The binder, an antibody Fv, covered a patch of a Clostridium nicotinamidase-related amidase formed by a helix near the C-terminus and the strands beside it. The helix presented methionines and glutamates, and the strands added more acidic and polar side chains. All structures and binding effects described here were inferred by computation, and none was measured.

Target: MILEKSYDYLIEKTKPSSFYETNLEEILKKENITEIVISGYMTQMCCDTTAREAFHRGYHVDFLSDATGTIDVNNEVGSISSKDLHKATLIAQSLKFSNVISTMEWMELSNI

Starting design: VH: QVQLVQSGAEVKKPGASVKVSCKASGYNFTNFVMHWVRQAPGQGLEWMGRIIPRYDDAKYAPRLQDRVTMTRDTSTSTVYMELSSLRSEDTAVYYCARGFYRSLDYWGQGTTVTVSS VL: DVVMTQSPLSLPVTLGQPASISCKSSQSLLDSYGITLLNWFQQRPGQSPRRLIYWASNRASGVPDRFSGSGSGTDFTLKISRVEAEDVGVYYCMQGVQLPFTFGQGTRLEIK

Structure prediction before any mutation:
């Protein structure tokens, strides 16, 4: 079985934030959007950056804990597992920037 | 340790109103739906309605729609159910229950409302 | 409204023996995400209801494994493999597929 994907808009970006040098906010204002849901990859990069920028621009942000993810990272600063990096990012998000929520919790609020 | 703590028992006369409170703790109040269910003496369970605290959005059972109002106060993590034009058949235990994807996972202790002349 | 019909309404059982409660719905309880929205609750004498089974077959936290739920579509069963004295009470099924949520009439379980 083949599932077709569709979307209303496609934003191409060159930096981790979906807002930076794009028309995303113009579209959101045109559609009267005040709440944003974050899903995708990677938790600490595009997801985190877009969520923080959306917060500063005045949007309410739901950050989906089980629909975001990352990889193990090993670099000059140190090493961290994907699980720990994901959890740390969610904790930081919940301190100020977004409402960290599971997909099932979010669906309950959106569709009942 | 999710807790739902309800206000105390009420005795009312026919035609009056009652407002029952349900204070939630131990979870993120605005991430969940709150339902109200009542049980008349010796009877089964009747769903009354639900409120989505995040949006202050309530829906009610059709049988009660013109007499029930559900509200919330997010600063105190409390939901309220008010039932007006009380009748003797409204004598029941009233429960709040937390919703999670079309289920009721935690229940309050119940509030007895007695309507008698 | 979805009509929920339980049988039997009264269930005397000998300690240590199995018990079985049927619940039938007037329409399918399967949602668009493939989740069967049938719940079982236990109400012990003088207590609030307590969730036993959610989504037809998932045991709630703290519920003994002698309780199990099964069924799909419109026909559902709650089983207790060996009845204990603490199992005395009334058992309710509930559908969560549409508002208003509706309950079965209840099954009173007693030790004979």
């Amino acid at each position: 079985m083949i599932l077709e994907k569709s979307y209303d808009y496609l934003i191409e970006k060159t930096k981790p934030s979906s807002f930076y040098e794009t028309n995303l906010e113009e579209i959101l204002k045109k559609e009267n959007i005040t709440e944003i849901v974050i899903s995708g990859y990677m938790t600490q990069m595009c997801c985190d950056t877009t969520a923080r920028e959306a917060f500063h621009r005045g949007y309410h942000v739901d950050f989906l804990s089980d629909a975001t993810g990352t990889i193990d990272v090993n670099n000059e600063v140190g090493s961290i597992s994907s699980k720990d990096l994901h959890k740390a990012t969610l904790i930081a998000q919940s301190l100020k920037f977004s409402n960290v929520i599971s997909t099932m919790e979010w669906m309950e609020l959106s569709n009942i | 340790q999710v807790q739902l703590v309800q206000s105390g028992a009420e005795v009312k006369k026919p035609g009056a109103s009652v407002k029952v409170s349900c204070k939630a703790s131990g979870y993120n109040f605005t991430n969940f739906v709150m339902h109200w269910v009542r049980q008349a003496p010796g009877q089964g369970l009747e769903w009354m309605g639900r409120i989505i605290p995040r949006y202050d959005d309530a829906k009610y059972a059709p049988r009660l729609q013109d007499r029930v109002t559900m509200t919330r106060d997010t600063s105190t993590s409390t939901v309220y159910m008010e039932l007006s034009s009380l009748r003797s058949e409204d004598t029941a235990v009233y429960y709040c229950a937390r919703g999670f994807y079309r289920s009721l996972d935690y229940w309050g202790q119940g509030t007895t409302v007695t309507v008698s002349s | 409204d979805v009509v929920m019909t339980q049988s039997p309404l009264s269930l005397p059982v000998t300690l240590g023996q199995p018990a079985s409660i049927s619940c039938k719905s007037s329409q399918s309880l399967l949602d668009s995400y493939g989740i069967t929205l049938l719940n079982w609750f236990q109400q012990r004498p003088g207590q609030s209801p307590r969730r036993l089974i959610y989504w037809a077959s998932n045991r709630a936290s703290g519920v003994p494994d002698r309780f199990s739920g099964s069924g799909s579509g419109t026909d559902f069963t709650l089983k207790i493999s060996r009845v204990e004295a603490e199992d005395v009470g009334v058992y309710y099924c509930m559908q969560g597929v549409q508002l208003p949520f509706t309950f079965g009439q209840g099954t009173r379980l007693e030790i004979k």

Numbering runs sequentially along each chain, with no antibody scheme. Binder residues carry HC or LC for the heavy or light chain, and unprefixed residues belong to the target.

At the outset, HC F100 and HC Y101 lay against the helix, with LC Y33 on M107 and LC W55 on M104. On the strands, HC N28 and HC N31 hydrogen-bonded to N99, HC R54 paired with D62, and HC Y55 met E35. Each variant was built on, and compared with, the best design so far, called the incumbent.

HC T30H with HC R54E gave weaker predicted binding. HC T30 had only grazed L109, whereas HC R54 had formed a salt bridge with D62. A glutamate facing that aspartate would plausibly be repelled, but the variant could not be placed reliably on the target, and the mutations were not separated.

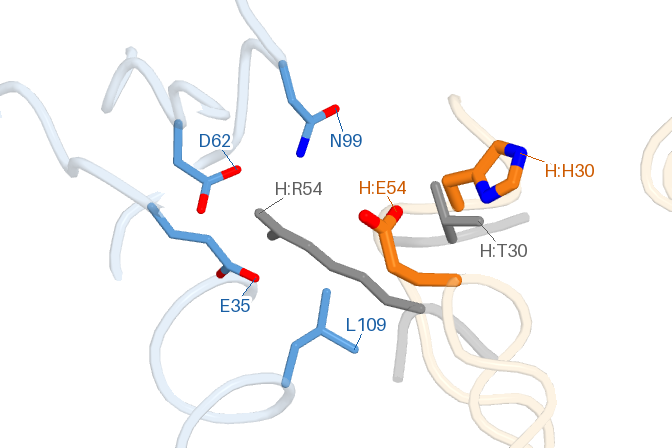
HC R54E and HC T30H near target E35, D62, N99 and L109, with old side chains gray, new ones orange and target residues blue. Dashes in these pictures mark polar contacts in a single prediction; the discussion ignores those that don't recur across predictions.

Predicted affinity was about unchanged by HC V33R with HC K59M, and neither was kept. HC V33 had rested on E108. The arginine added a salt bridge there and hydrogen bonds to the backbone of E108, N111 and I112, while HC 59 merely brushed I112 as either residue. The richer contacts did not explain the flat result.

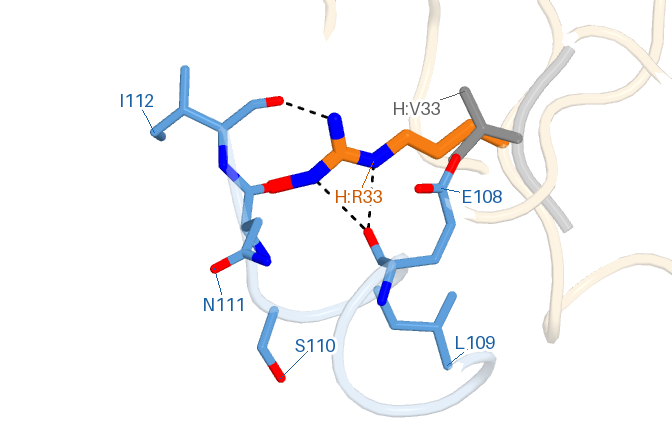
HC V33R beside the target stretch from E108 to I112.

With HC N31Y alone, predicted affinity fell. The asparagine, in CDR-H1, had hydrogen-bonded to N99 and leaned on I101. No dependable complex emerged with tyrosine, suggesting that a large ring could not stand in for a compact amide against this strand.

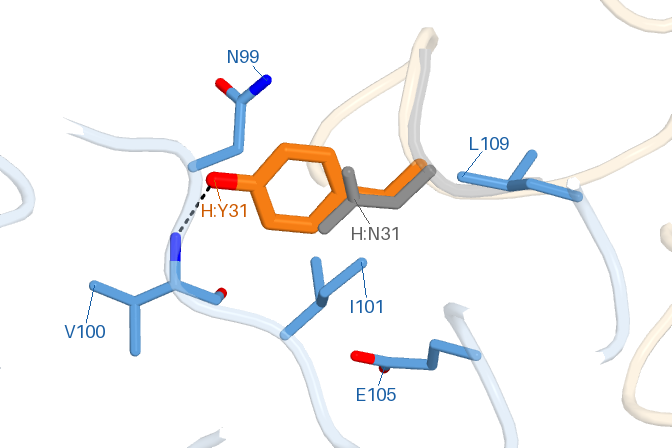
HC N31Y with target N99, V100 and I101.

HC V33L left predicted binding much as it was. Leucine kept the contact with E108 and extended to L109, so there seemed to be room for a longer side chain but little reward. Valine stayed.

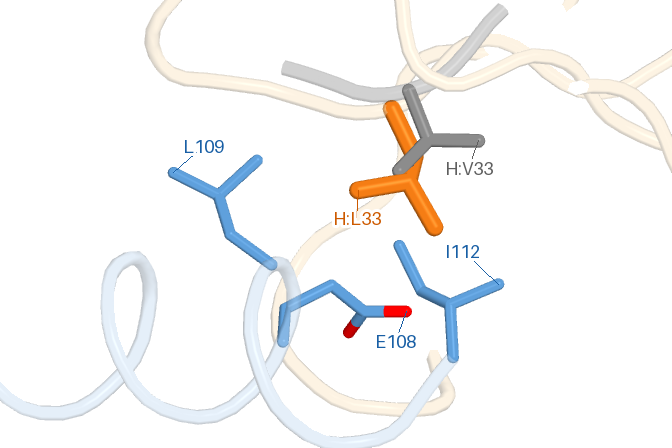
HC V33L near target E108, L109 and I112.

Combining HC R54Y and LC W55L made predicted binding weaker. The pair removed the charge that had engaged D62 and the broad ring that had covered M104. Either loss could have mattered, and the new arrangement was too uncertain to interpret.

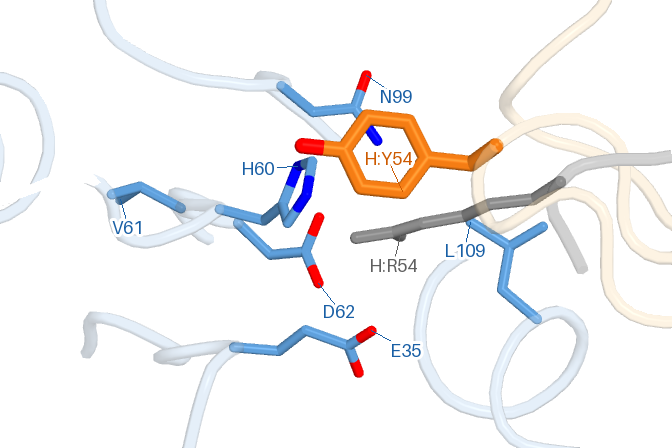
HC R54Y facing target E35, H60 and D62.

Predicted affinity was lower for HC I52M with HC R54H. In CDR-H2, the isoleucine had touched I112 and the arginine had reached D62. Histidine, shorter and mostly neutral, was probably a poor substitute in that salt bridge, although the methionine's part was unknown and the binding geometry unresolved.

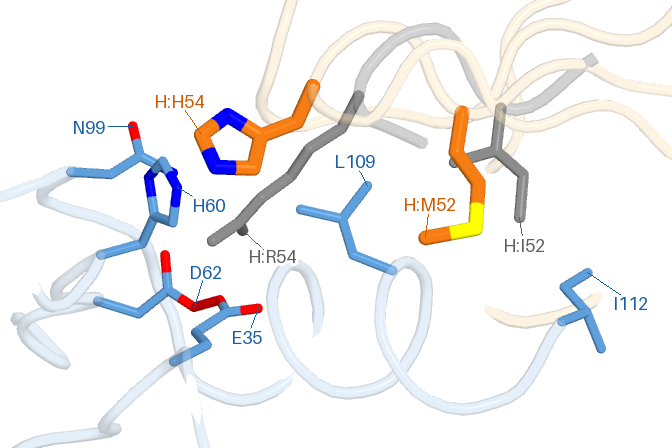
HC R54H and HC I52M with target E35, D62, L109 and I112.

On introducing HC G99S, predicted affinity rose. Glycine at the base of CDR-H3 had hardly met E108, while serine hydrogen-bonded to it. LC I35 also settled against M104. A small hydroxyl apparently suited the carboxylate without crowding the loop, and this variant became the incumbent.

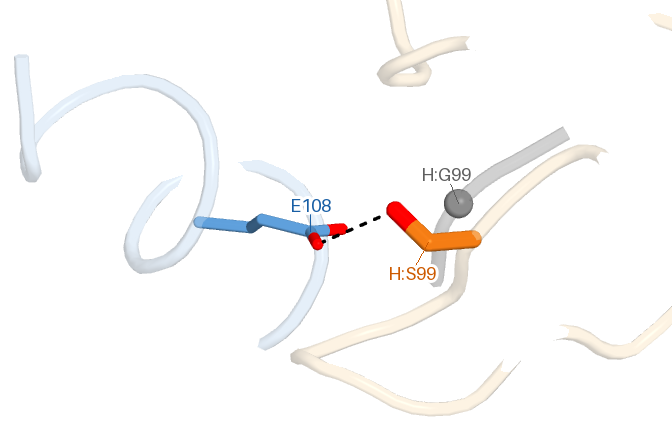
HC G99S next to target E108.

HC F100Y with HC R102K produced stronger predicted binding, and both were carried forward. Tyrosine lay on M104 and E105 as phenylalanine had, and lysine preserved the backbone hydrogen bond to E108. These local contacts offered little explanation, though a new salt bridge from HC R54 to E35 may have contributed.

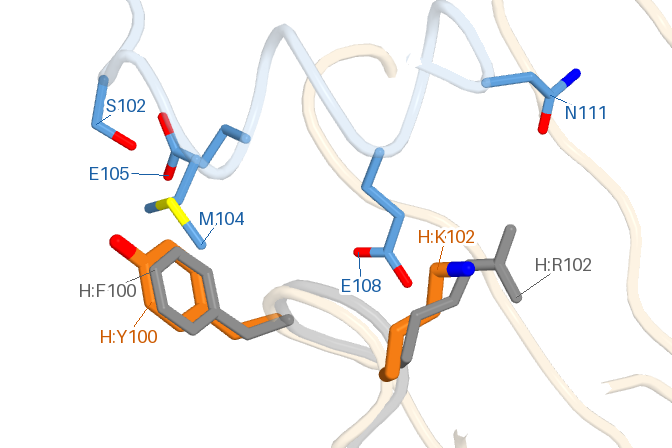
HC F100Y and HC R102K along target S102, M104, E105 and E108.

For HC R54Y with HC Y101H, predicted affinity fell sharply. In the incumbent, HC R54 had engaged E35, D62 and H60, while HC Y101 had spanned M104, M107 and E108. The variant had no trustworthy fit to the target, perhaps because its holds on the strands and the helix were disturbed together.

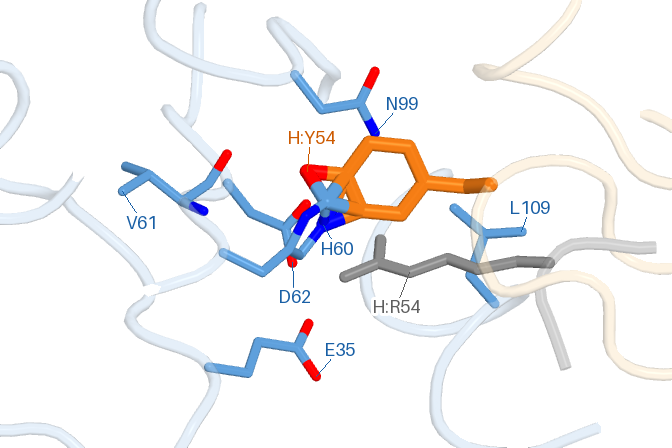
HC R54Y among target E35, H60, D62 and L109.

HC Y101K by itself made predicted binding much weaker. The tyrosine had covered both helix methionines and hydrogen-bonded through its backbone to E108. Lysine yielded no reliable complex despite the nearby glutamates, which implied that this site valued a broad ring over a positive charge.

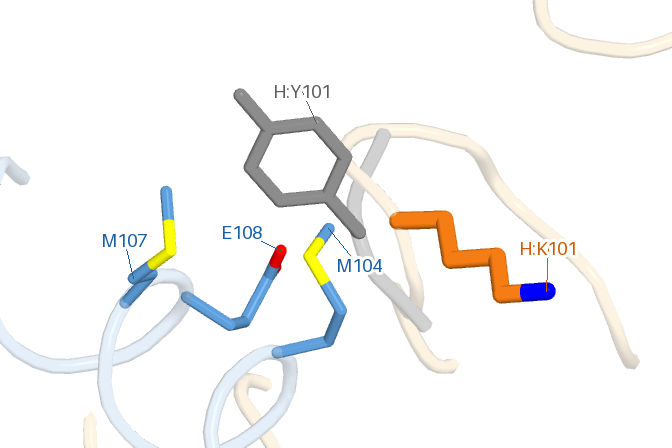
HC Y101K against target M104, M107 and E108.

The pairing of HC S99H and LC Y33I had lower predicted affinity. Histidine retained the hydrogen bond to E108 and pressed against E108 and I112, but HC Y100 came away from M104 and E105, and HC V33 from E108. The LC isoleucine gave up the tyrosine's contact with M107 and only skimmed M104. Contacts gained elsewhere, including HC R50 with the I112 backbone, apparently did not compensate.

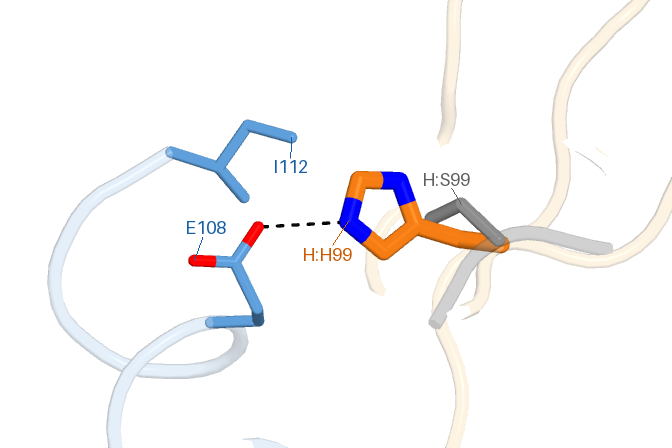
HC S99H beside target E108 and I112.

HC T30V together with HC Y55V weakened predicted binding. HC 30 stayed at the fringe of L109, but valine at HC 55 lost the hydrogen bond and packing with E35 and found no lasting partner. That loss seemed the likelier cause, even though LC Y33 picked up a hydrogen bond to N111.

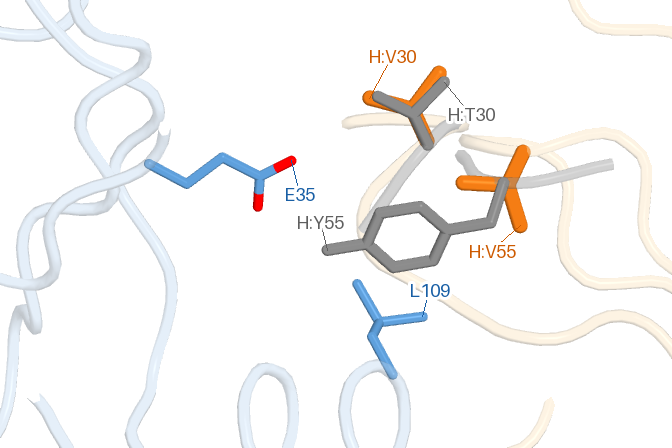
HC Y55V and HC T30V near target E35 and L109.

Predicted affinity was higher with HC F32N and LC W55F, and this variant became the incumbent. Asparagine added a hydrogen bond to E105 where phenylalanine had only packed, and the smaller LC ring still covered M104. HC Y100 gained a hydrogen bond to S102, HC K102 closed against E108, and HC R54 exchanged its E35 salt bridge for contact with L109. A polar partner plausibly suited E105, but neither mutation could be credited alone.

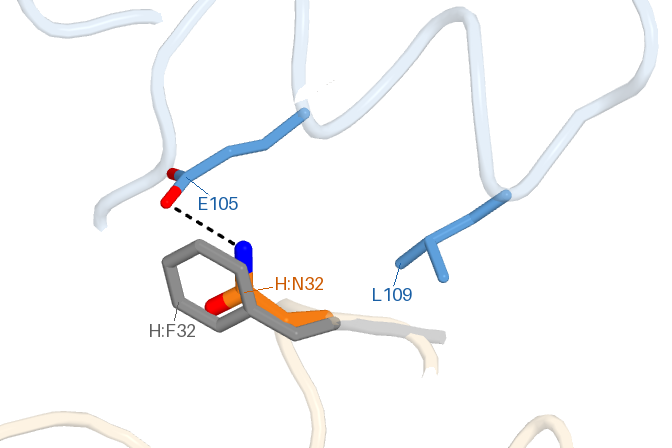
HC F32N with target E105 and L109.

HC Y101Q with LC Y33M left predicted affinity far lower. Both tyrosines had lain on M107, and the HC ring also on M104 and E108. Their flexible replacements could not be positioned with confidence. The result was consistent with a need for aromatic cover over the methionines.

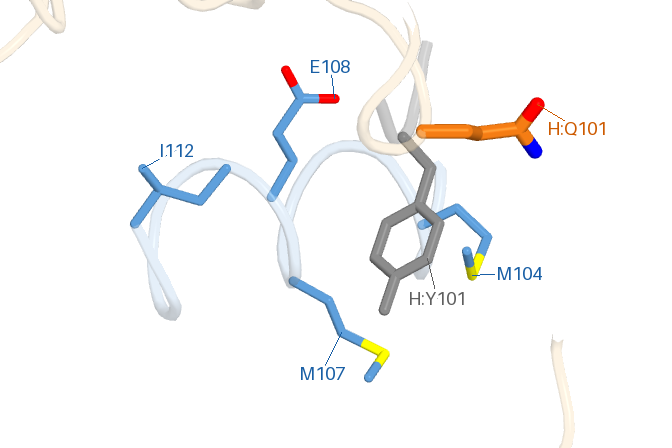
HC Y101Q near target M104, M107 and E108.

After HC Y55W and LC Y33F, predicted binding held roughly steady, so the incumbent remained. Tryptophan traded the hydrogen bond to E35 for packing there and a hydrogen bond to the L109 backbone, while HC R54 left L109 and regained E35. Phenylalanine still lay on M107, suggesting that the hydroxyl at LC 33 was dispensable.

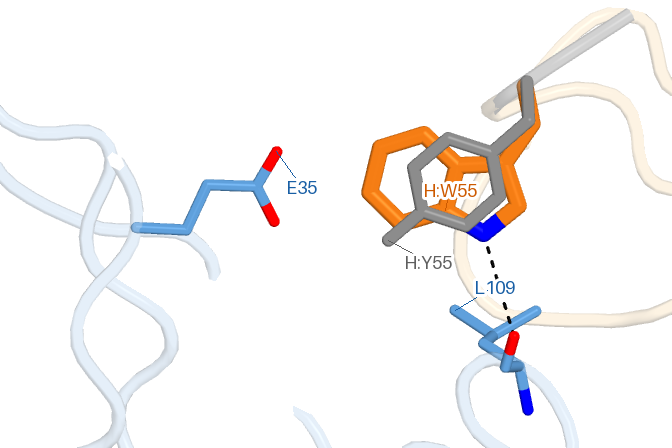
HC Y55W beside target E35 and L109.

Predicted affinity fell with HC Y101F and LC I35E. Phenylalanine kept both methionine contacts and the backbone hydrogen bond, but no longer packed against E108. Glutamate at LC 35 scarcely reached M104, where isoleucine had fitted closely. A charge beside that nonpolar side chain was a plausible cost, although the missing hydroxyl may also have counted.

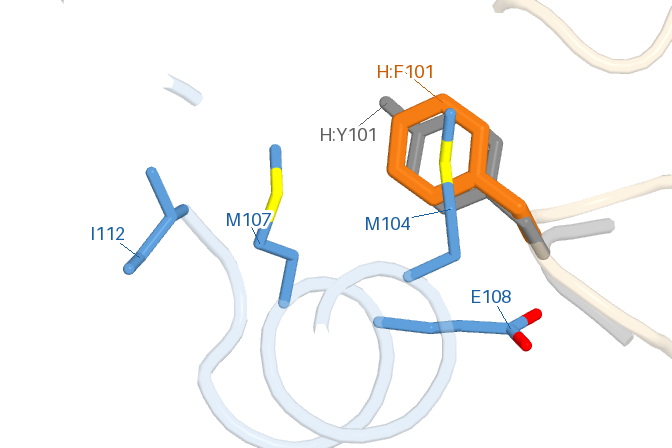
HC Y101F with target M104, M107 and E108.

HC N32F plus HC K102V gave much weaker predicted binding. Restoring phenylalanine removed the hydrogen bond to E105, and valine kept the backbone bond to E108 without lysine's packing. HC Y100 also lost its bond to S102, and HC R54 its contact with L109. The pair seemed to loosen the fit along the helix, with each mutation's share unknown.

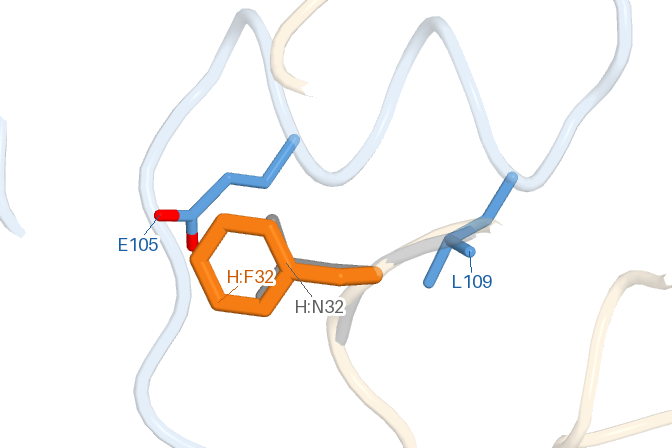
HC N32F facing target E105 and L109.

The best design overall carried HC F32N, HC G99S, HC F100Y, HC R102K and LC W55F. Its predicted affinity was far higher than that of the start, and its interface was modelled with confidence.

Final design: VH: QVQLVQSGAEVKKPGASVKVSCKASGYNFTNNVMHWVRQAPGQGLEWMGRIIPRYDDAKYAPRLQDRVTMTRDTSTSTVYMELSSLRSEDTAVYYCARSYYKSLDYWGQGTTVTVSS VL: DVVMTQSPLSLPVTLGQPASISCKSSQSLLDSYGITLLNWFQQRPGQSPRRLIYFASNRASGVPDRFSGSGSGTDFTLKISRVEAEDVGVYYCMQGVQLPFTFGQGTRLEIK

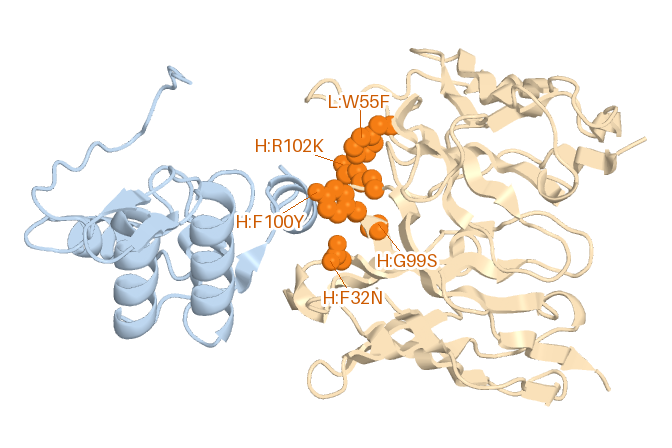
The whole final complex, with the target pale blue, the binder pale orange and side chains that differ from the start as orange spheres.

The predictions favored nonpolar cover for the helix methionines and compact hydrogen-bond donors for its glutamates. Tyrosines at HC 100 and HC 101, aromatic rings at LC 33 and LC 55, and isoleucine at LC 35 surrounded M104 and M107. Serine at HC 99 served E108 and was the only gain traced to a single mutation, while asparagine at HC 32 met E105 and lysine at HC 102 lay along E108. On the strands, the favored pattern was asparagine at HC 31 for N99, arginine at HC 54 for D62, and tyrosine or tryptophan at HC 55 for E35.

The predictions most clearly disfavored lysine at HC 101 and tyrosine at HC 31, each tested alone. Paired mutations also argued against replacing HC R54, shrinking HC 55 or HC 102 to valine, enlarging HC 99 to histidine, and placing an acid beside M104. Extra contacts from larger side chains at HC 33 brought no evident rise in predicted affinity.